# Side-chain substitutions in an antibody Fv modeled against a bacterial helix-turn-helix protein

The target was a bacterial helix-turn-helix domain-containing protein, possibly just one domain of it. All structures here were computed, so every effect on binding is a prediction, not a measurement.

Target sequence: MAVPKVVFTLKEVAEYLNVHPDTIRRYVKRGELPAFKIGTDWRFNKESIDRWRKAQEERCHRALRSGRRLPKAESQKPKRRPTSG

Starting design: VH: QVQLQQSGAELVKPGASVKLSCKASGYSSTYIYMHWVKQRPGQGLEWIGEIFLEYDTTNYNQIFEGKATLTVDKSSTTAYLQLSSLTSEDSAVYYCARGVNPPLGMNYWGQGTSVTVSS VL: DIVMTQSPSSLTVTAGEKVTMTCKSSQSLYDSELEEDSVTWYQQIPGQPPKLLIYWASTRASGVPDRFTGSGSGTDFTLTISSVQAEDLAVYYCQNYLKPPLTFGVGTKLELK

Backbone model:
């Protein structure tokens, strides 16, 4: 019996929302997408992802009705990476 | 805006237990880890543990296992630290702390609760 | 457990001087999922609770002055104050924020001459 997926990894959130993982990282780092941790791994509850998505859709819909410009998906500066080694 | 209000100072006898509280108010994220930190007079910070309010799960620093018990009352958004079998080594200020989102560090701190264990 | 080793234990400086303090972890603090080094820095002014200064090794928390700079990666991290002010007199702590136990270093005390 398959168990319904209710907890996602960061990559699974990106697949679920059809966006690049760097987009998810950015929203987590800005405090906009809630995350919790199991061991060293970040996890996302499906309900929280869906609530966040609905809030983004409402913001977009509200902005279009008012004629207000939406914030763009931000262009990325290269983020700092630790050197391997 | 998140605010953490801690319970008042405690003067207790060796061997007793004490239960400290930390009430969160204001803005609240979906995921809350409440951390507890001990600081003895003139000493550094010691991480006691954390409780994840969503699932009531805990992680303890092993040196506090058996000494500290973390609980939460979700209806009042109040976290508790219970210290058992008190000795003079438990005399310290105890802080609660949390972040706006768990990955971003602990940016909200309570004012601290002083516990004095004296005979 | 990840051990956080801070040095020096104390610094005595004059106002306007540049100070540098270090924090070394016994294991890498790199979070491969977020692609950040998960170390935090705190300032504790005497009689006050700690205040978050830096997270992810180099990101300043809201309201933290530009003179505070975090740097480093992996196991070696540095906090720099470019021009020390009187209000910077405090103890500075680094913390493993990668995985429990979320251990602190013992702190570096900053004093004015």
């Amino acid at each position: 019996m398959a168990v319904p997926k209710v907890v996602f990894t960061l990559k699974e959130v990106a697949e679920y929302l059809n966006v690049h993982p760097d987009t998810i990282r950015r929203y987590v780092k800005r405090g906009e997408l809630p995350a919790f941790k199991i061991g060293t791994d970040w996890r996302f509850n499906k309900e929280s992802i869906d609530r966040w998505r609905k809030a983004q859709e409402e913001r977009c819909h509200r902005a279009l009705r008012s004629g207000r410009r939406l914030p763009k998906a931000e262009s990325q500066k290269p983020k700092r990476r630790p050197t391997s080694g | 805006q998140v605010q953490l209000q801690q319970s008042g100072a405690e003067l207790v006898k060796p061997g007793a237990s004490v239960k400290l509280s930390c009430k969160a108010s204001g803005y609240s994220s979906t995921y809350i880890y409440m951390h507890w930190v001990k600081q003895r007079p003139g000493q550094g910070l010691e991480w006691i543990g954390e409780i994840f309010l969503e699932y009531d799960t805990t992680n303890y620093n092993q040196i506090f296992e058996g000494k500290a018990t973390l609980t939460v009352d979700k209806s009042s958004t109040t976290a508790y630290l219970q210290l058992s079998s008190l000795t003079s080594e438990d005399s310290a200020v105890y802080y609660c702390a949390r972040g706006v989102n768990p990955p971003l560090g602990m940016n909200y701190w309570g004012q601290g609760t002083s516990v004095t264990v004296s005979s | 457990d990840i051990v956080m080793t801070q040095s020096p234990s104390s610094l005595t400086v004059t106002a306007g001087e540049k100070v540098t303090m270090t924090c070394k972890s016994s294991q890498s603090l790199y979070d491969s999922e977020l692609e950040e080094d998960s170390v935090t820095w705190y300032q504790q002014i005497p009689g006050q609770p700690p205040k978050l200064l830096i997270y992810w090794a180099s990101t300043r928390a809201s309201g933290v002055p530009d003179r505070f700079t975090g740097s480093g990666s992996g196991t070696d991290f540095t906090l720099t104050i470019s021009s020390v002010q009187a209000e910077d007199l405090a103890v500075y702590y680094c913390q493993n924020y990668l995985k429990p136990p979320l251990t602190f270093g013992v702190g570096t005390k900053l004093e004015l001459k």

Binder residues are marked HC (heavy chain) or LC (light chain), and all others belong to the target. Numbering runs sequentially along each chain. Each variant was compared with the parent, the best design up to that point.

In the starting model, HC Tyr31, Tyr33, Phe52 and Tyr55 gathered around target Phe36. CDR-H3 lay against Val28 and Trp42. The acidic CDR-L1 also reached Trp42 and formed salt bridges with Lys37 and with the helical residues Arg25 and Lys29, while CDR-L3 met Lys37 and Thr40.

## 1. HC F52L

HC F52L did not move predicted binding appreciably. Leucine packed against Phe36 from CDR-H2 as phenylalanine had, suggesting that an aliphatic side chain could cover this ring too. Hydrogen bonds from HC Tyr31 to Ser48 and from HC Asn101 to the Leu33 backbone disappeared at no evident cost. The parent stayed.

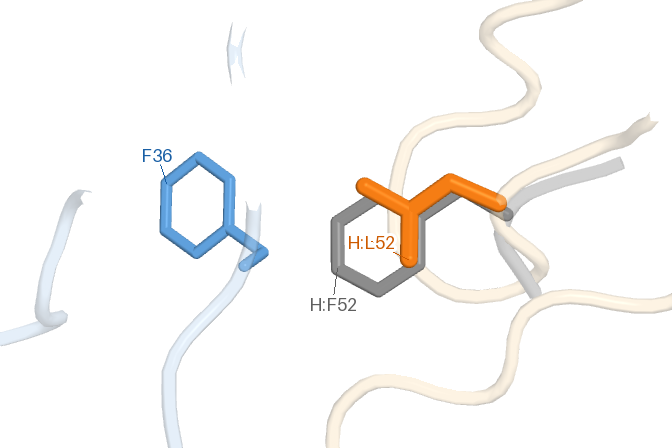
HC F52L beside target Phe36, with the old side chain in gray, the new one in orange and the target in blue. Each close-up shows one of several predicted models, with close polar atoms joined by dashes; the text follows the consensus of the predictions, so the two can differ.

## 2. LC D31E

With LC D31E, predicted affinity was compromised. In CDR-L1, aspartate had formed a salt bridge with Lys37 and a hydrogen bond with Trp42. Glutamate kept only the Trp42 bond, the pose shifted, and HC Asn101 lost its bond to the Leu33 backbone. The charge was the same, so the extra methylene probably misplaced the carboxylate. The substitution was dropped.

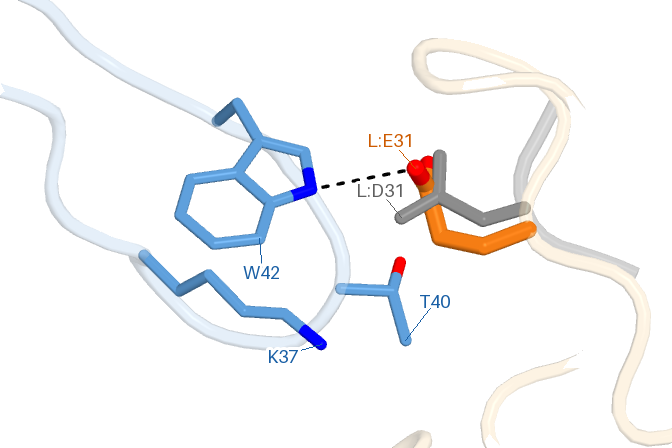
LC D31E with target Lys37, Thr40 and Trp42.

## 3. HC P102S

In the HC P102S variant, the modeled interaction was strengthened. This CDR-H3 proline had packed on Trp42, whereas serine only grazed Ala35. As the binder repositioned, HC Leu104 settled against Gly31 and LC Leu34 against Lys29. HC Tyr31 traded its Ser48 hydrogen bond for packing, and HC Asn101 lost its bonds to the Leu33 and Ala35 backbone.

Removing proline's constraint may have let the loop seat better, since serine itself contributed little contact. This variant became the parent.

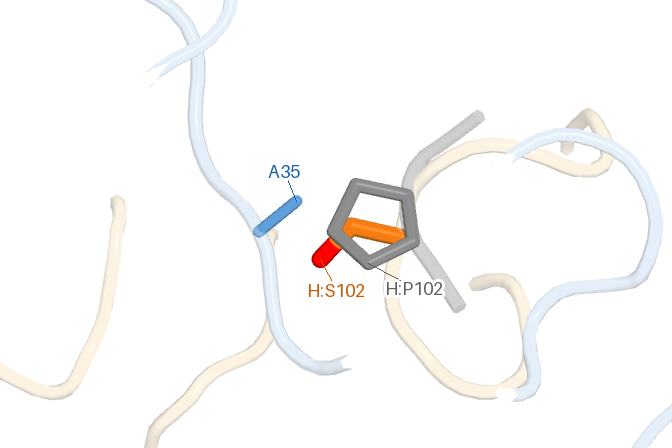
HC P102S near target Ala35, with the old binder laid onto the new pose.

## 4. LC L98Y

LC L98Y had no clear effect on predicted binding. This CDR-L3 position hydrogen-bonded to Lys37 through its backbone, which either residue could do. Tyrosine added packing on Thr40, apparently too little to matter, and leucine was retained.

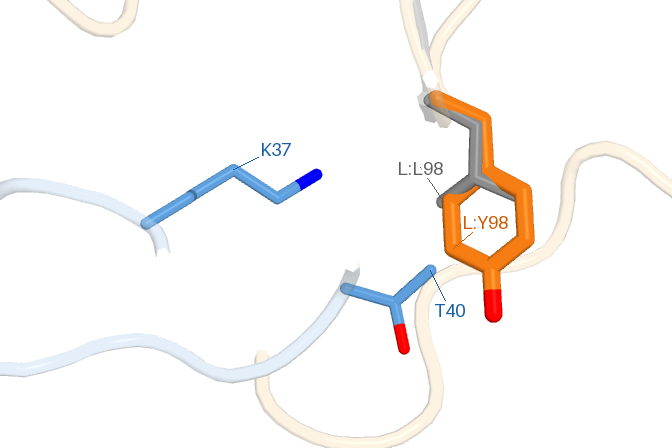
LC L98Y with target Lys37 and Thr40.

## 5. HC F52P

Following HC F52P, the target was predicted to be bound less well than by the parent. Proline made no lasting contact where phenylalanine had covered Phe36. In the altered pose, HC Tyr55 lost its Asn45 hydrogen bond and LC Glu35 its packing on Arg25, despite new contacts with Val7 and Leu10.

Since leucine had been tolerated, the position seemed to need hydrophobic reach, though proline may also have distorted the loop. The parent stayed.

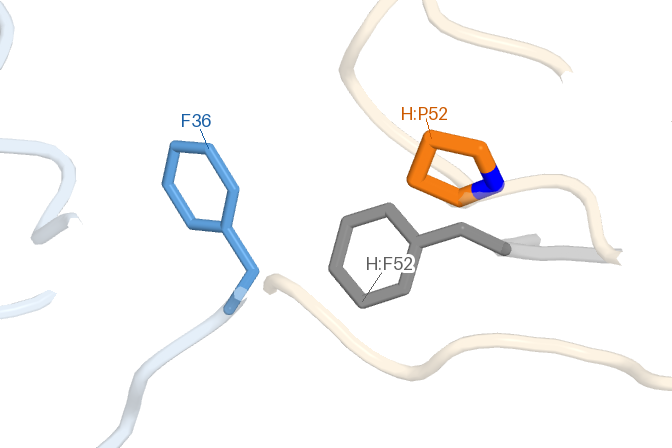
HC F52P beside target Phe36.

## 6. HC L104Q

HC L104Q left predicted binding about where it was. Leucine in CDR-H3 had rested on Arg30 and Gly31, and glutamine found no steady partner. The pose moved, costing LC Leu34 its packing on Arg25 and LC Trp56 its bond to the Lys29 backbone. The contacts did not explain why these losses were tolerated. Leucine was kept.

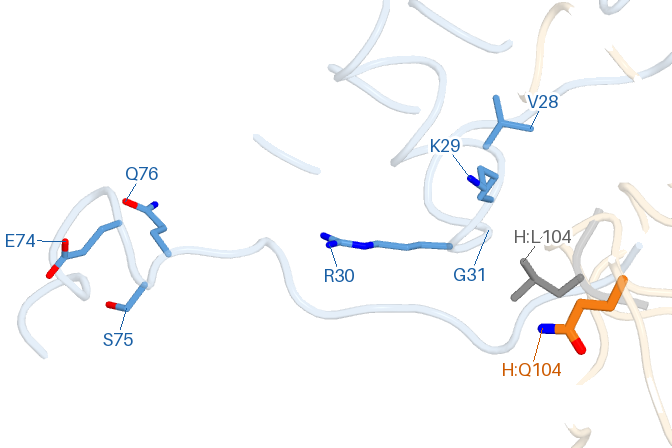
HC L104Q with target Val28 to Gly31 and Glu74 to Gln76.

## 7. LC E33L

For LC E33L, predicted affinity was severely compromised. Glutamate in CDR-L1 had packed on Asp41 and Trp42, hydrogen-bonded to the Trp42 backbone, and bonded to Arg25 through its own backbone.

The leucine variant gave no reliable pose, so its contacts could not be read. Leucine cannot accept a side-chain hydrogen bond, and that loss plausibly outweighed any relief from removing a negative charge near Asp41. It was discarded.

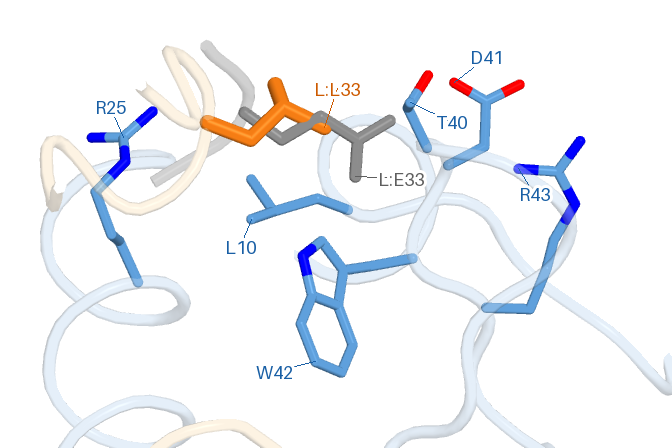
LC E33L among target Leu10, Arg25 and Thr40 to Arg43.

## 8. LC D31W

In the LC D31W variant, the modeled interaction was weakened. In this parent, aspartate hydrogen-bonded to Trp42, and tryptophan replaced that bond with packing. The binder shifted, and LC Glu33 came off Trp42, LC Leu34 came off Lys29, and LC Leu98 lost its Lys37 bond. As with glutamate, the larger residue seemed to fit poorly. Aspartate stayed.

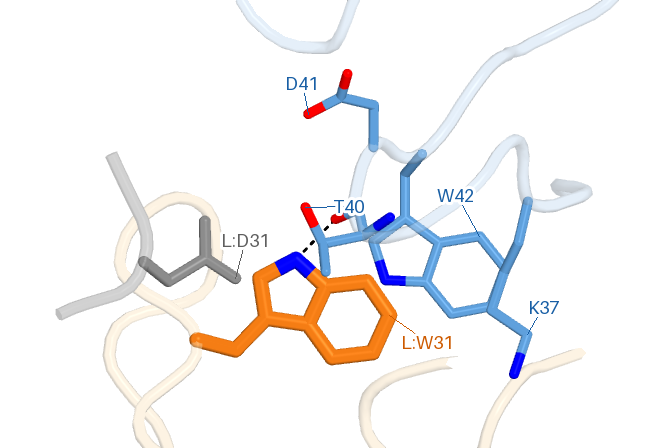
LC D31W with target Lys37, Thr40, Asp41 and Trp42.

## 9. HC P103G

HC P103G improved predicted binding. The remaining CDR-H3 proline had packed on Trp42. Glycine hardly reached that ring, but HC Asn101 now packed against it. Added flexibility or freed space may have allowed this rearrangement, echoing the result at HC position 102. The substitution joined HC P102S in the new parent.

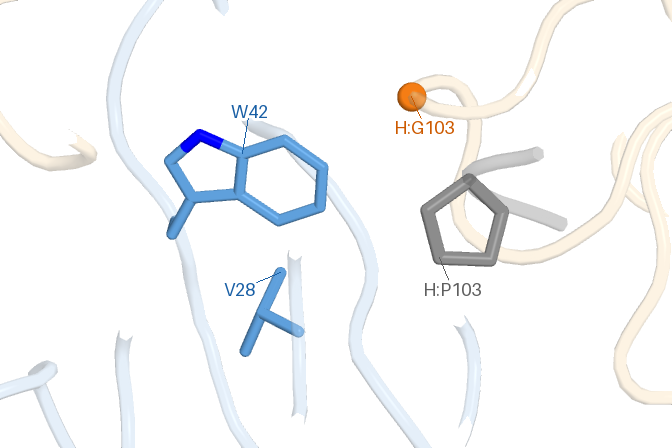
HC P103G with target Val28 and Trp42.

## 10. LC E35K

Following LC E35K, the target was expected to be bound about as well as by the parent. Glutamate in CDR-L1 had formed a salt bridge with Arg25 while lying near the like-charged Asp22. Lysine still packed on Arg25 but now shared its charge, and LC Leu34 lost its backbone bond to Lys29.

With an acid and a base both nearby, either charge may have been a compromise. Glutamate was retained.

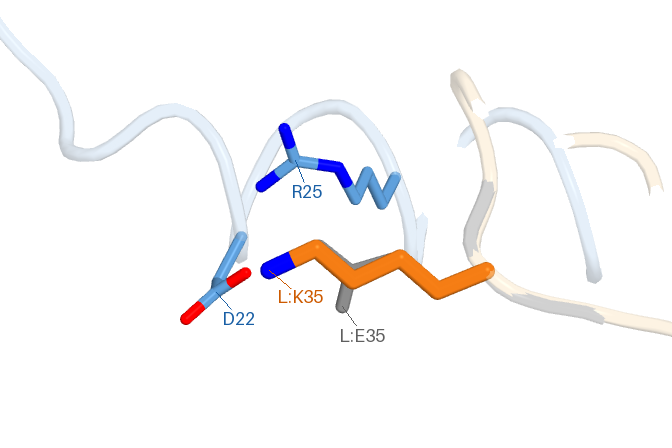
LC E35K near target Asp22 and Arg25, with the old binder laid onto the new pose.

## 11. LC E33Y

LC E33Y greatly impaired predicted binding. Tyrosine packed on Leu10, Asp41 and Trp42 and preserved the backbone bond to Arg25, but lacked glutamate's hydrogen bond to the Trp42 backbone. LC Glu35 also lost its packing and salt bridge with Arg25, and HC Asn101 left Trp42.

Together with the leucine result, this suggested that the carboxylate anchored CDR-L1 in a way that packing could not replace. The parent stayed.

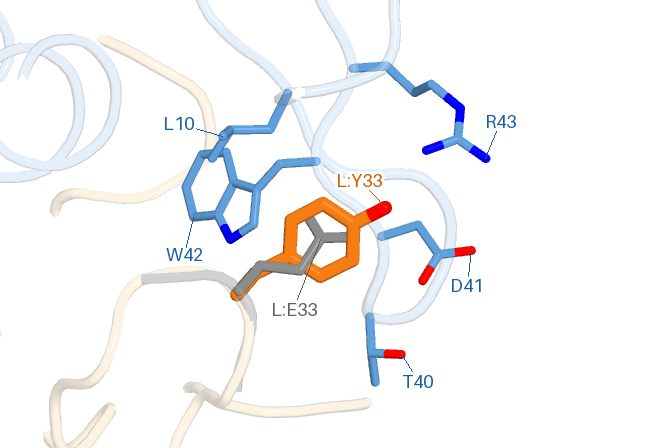
LC E33Y among target Leu10 and Thr40 to Arg43.

## 12. LC D31E

When LC D31E was tried on the current parent, predicted affinity was compromised. This time glutamate lost the Trp42 hydrogen bond and only brushed Thr40 and Trp42. The shifted pose brought LC Glu33 onto Leu10 and away from Asp41, and separated LC Glu35 from Arg25.

Glutamate had now fared worse in both backgrounds, whether or not the bond survived, which pointed to side-chain length. It was dropped again.

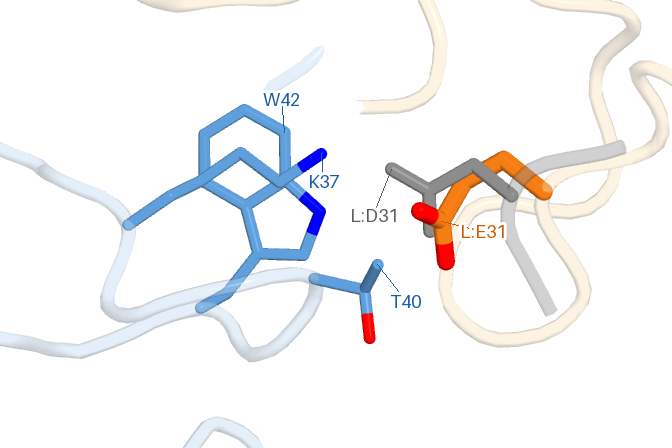
LC D31E in the later parent, with target Lys37, Thr40 and Trp42.

## 13. HC Y27V

In the HC Y27V variant, the modeled interaction was preserved. Neither tyrosine nor valine at this CDR-H1 position held a steady contact with the target, so removing the ring had little to disturb. The parent was unchanged.

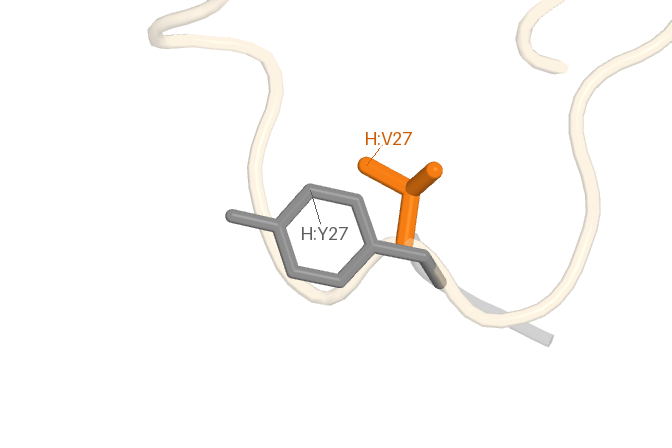
HC Y27V with the old binder laid onto the new pose and no target residue close enough to draw.

## 14. HC Y27S

HC Y27S had no appreciable effect on predicted binding. The small, polar serine also made no lasting target contact, consistent with this position lying outside the working interface. Tyrosine was kept.

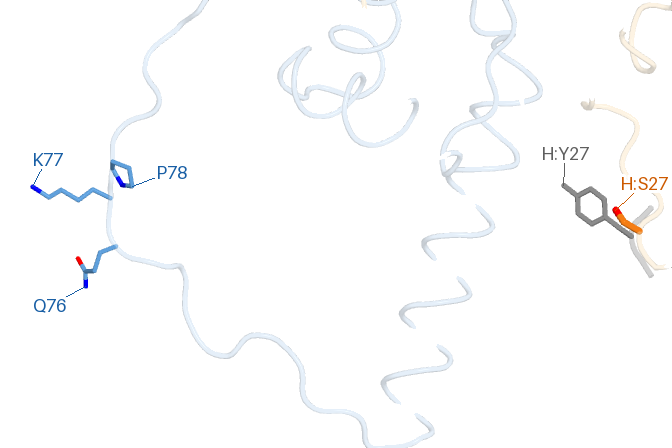
HC Y27S with target Gln76, Lys77 and Pro78.

## 15. HC N101Y

Following HC N101Y, the target was predicted to be bound worse than by the parent. Asparagine in CDR-H3 had hydrogen-bonded to the Leu33 backbone and packed on Trp42. Tyrosine gave up both and lay against Gly31, Leu33 and Pro34. A compact amide probably suited the space between this backbone and Trp42 better than a bulky ring. Asparagine stayed.

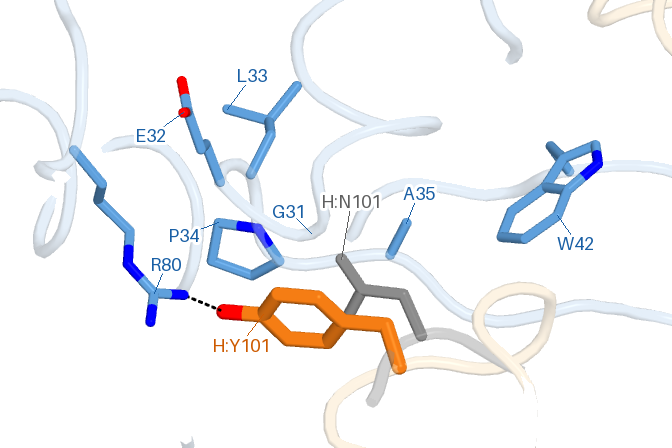
HC N101Y with target Gly31 to Ala35, Trp42 and Arg80.

## 16. HC Y33S

HC Y33S sharply impaired predicted binding. Tyrosine had reached from CDR-H1 to hydrogen-bond with the Lys37 backbone. Serine also has a hydroxyl but was presumably too short, and it made no steady contact.

The pose shifted, taking HC Tyr31 off Ala35 and HC Asn101 off Trp42. New contacts, including a salt bridge from HC Glu54 to Arg51, did not compensate. The variant was discarded.

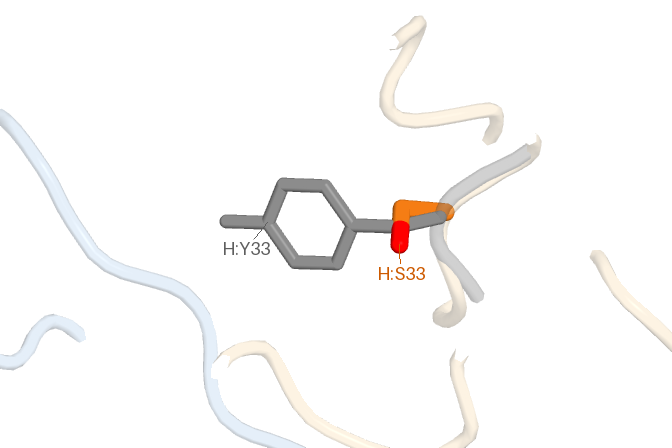
HC Y33S with the old binder laid onto the new pose and no target residue close enough to draw.

## 17. LC Y97A

With LC Y97A, predicted affinity was improved. Tyrosine and alanine alike made only glancing contact with Lys37 from CDR-L3. The pose shifted and HC Leu104 left Gly31, so the contacts did not account for the gain. Removing bulk may have let neighboring loops settle. This variant became the parent.

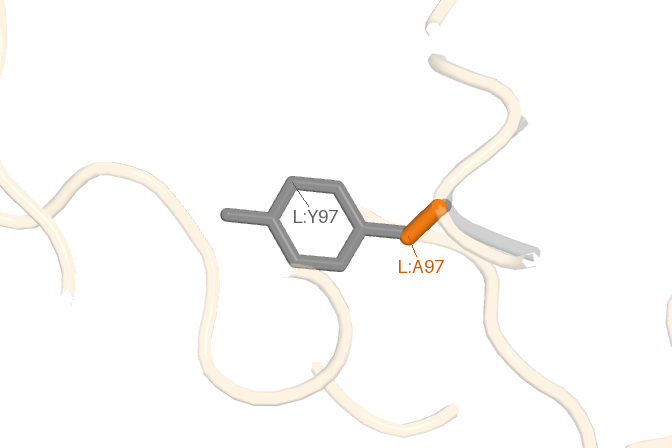
LC Y97A, with no target residue close enough to draw.

## 18. HC N107K

In the HC N107K variant, the modeled interaction was preserved. The pose moved, but neither asparagine nor lysine at this CDR-H3 position engaged the target steadily, leaving the added charge without an apparent partner. It was not adopted.

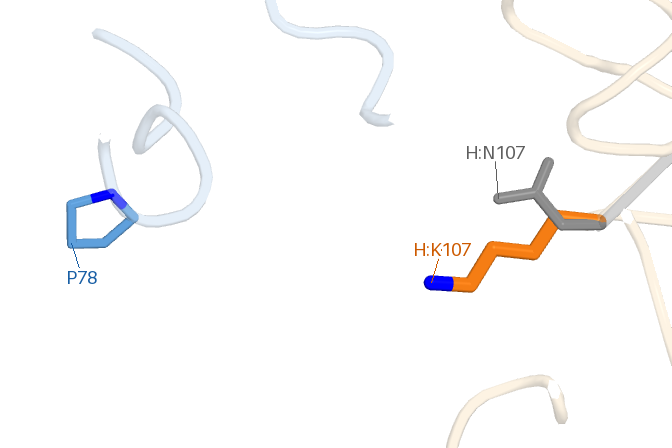
HC N107K with target Pro78.

## The final design

The best design was variant 17, which carried HC P102S, HC P103G and LC Y97A. It had a confidently modeled interface and was predicted to bind far better than the starting design.

Final sequence: VH: QVQLQQSGAELVKPGASVKLSCKASGYSSTYIYMHWVKQRPGQGLEWIGEIFLEYDTTNYNQIFEGKATLTVDKSSTTAYLQLSSLTSEDSAVYYCARGVNSGLGMNYWGQGTSVTVSS VL: DIVMTQSPSSLTVTAGEKVTMTCKSSQSLYDSELEEDSVTWYQQIPGQPPKLLIYWASTRASGVPDRFTGSGSGTDFTLTISSVQAEDLAVYYCQNALKPPLTFGVGTKLELK

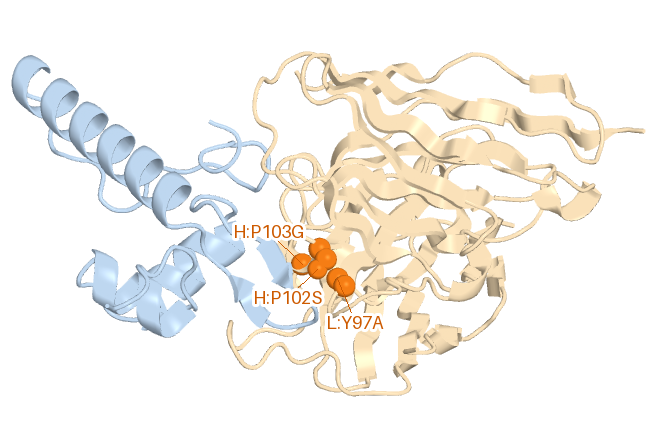
The final complex, with the target in pale blue, the binder in pale orange and side chains that differ from the start as orange spheres.

## What the predictions favor against this target

The predictions favored precise hydrogen bonding to the target strands at Lys37 and Trp42. HC Tyr33 supplied the reach to the Lys37 backbone, and LC Glu33 engaged the Trp42 backbone despite nearby Asp41. Substitutions at these positions caused the largest predicted losses. Beside Trp42, the models preferred a short acid at LC 31 and a compact amide at HC 101, which in the final design bonded to the Val28 backbone.

Phe36 called for hydrophobic cover from HC 52, either phenylalanine or leucine, flanked by HC Tyr31 and Tyr55. LC Leu34, Glu36 and Trp56 met the helix at Lys29, though none was varied. The substitutions tried at HC 27, 104 and 107 and LC 35 and 98 made little predicted difference.

Every predicted gain came from a smaller residue with little target contact of its own: serine and glycine for the prolines at HC 102 and 103, and alanine at LC 97. The models argued against enlarging LC 31 or HC 101, shortening HC 33, placing proline at HC 52, or trading the LC Glu33 carboxylate for hydrophobic packing.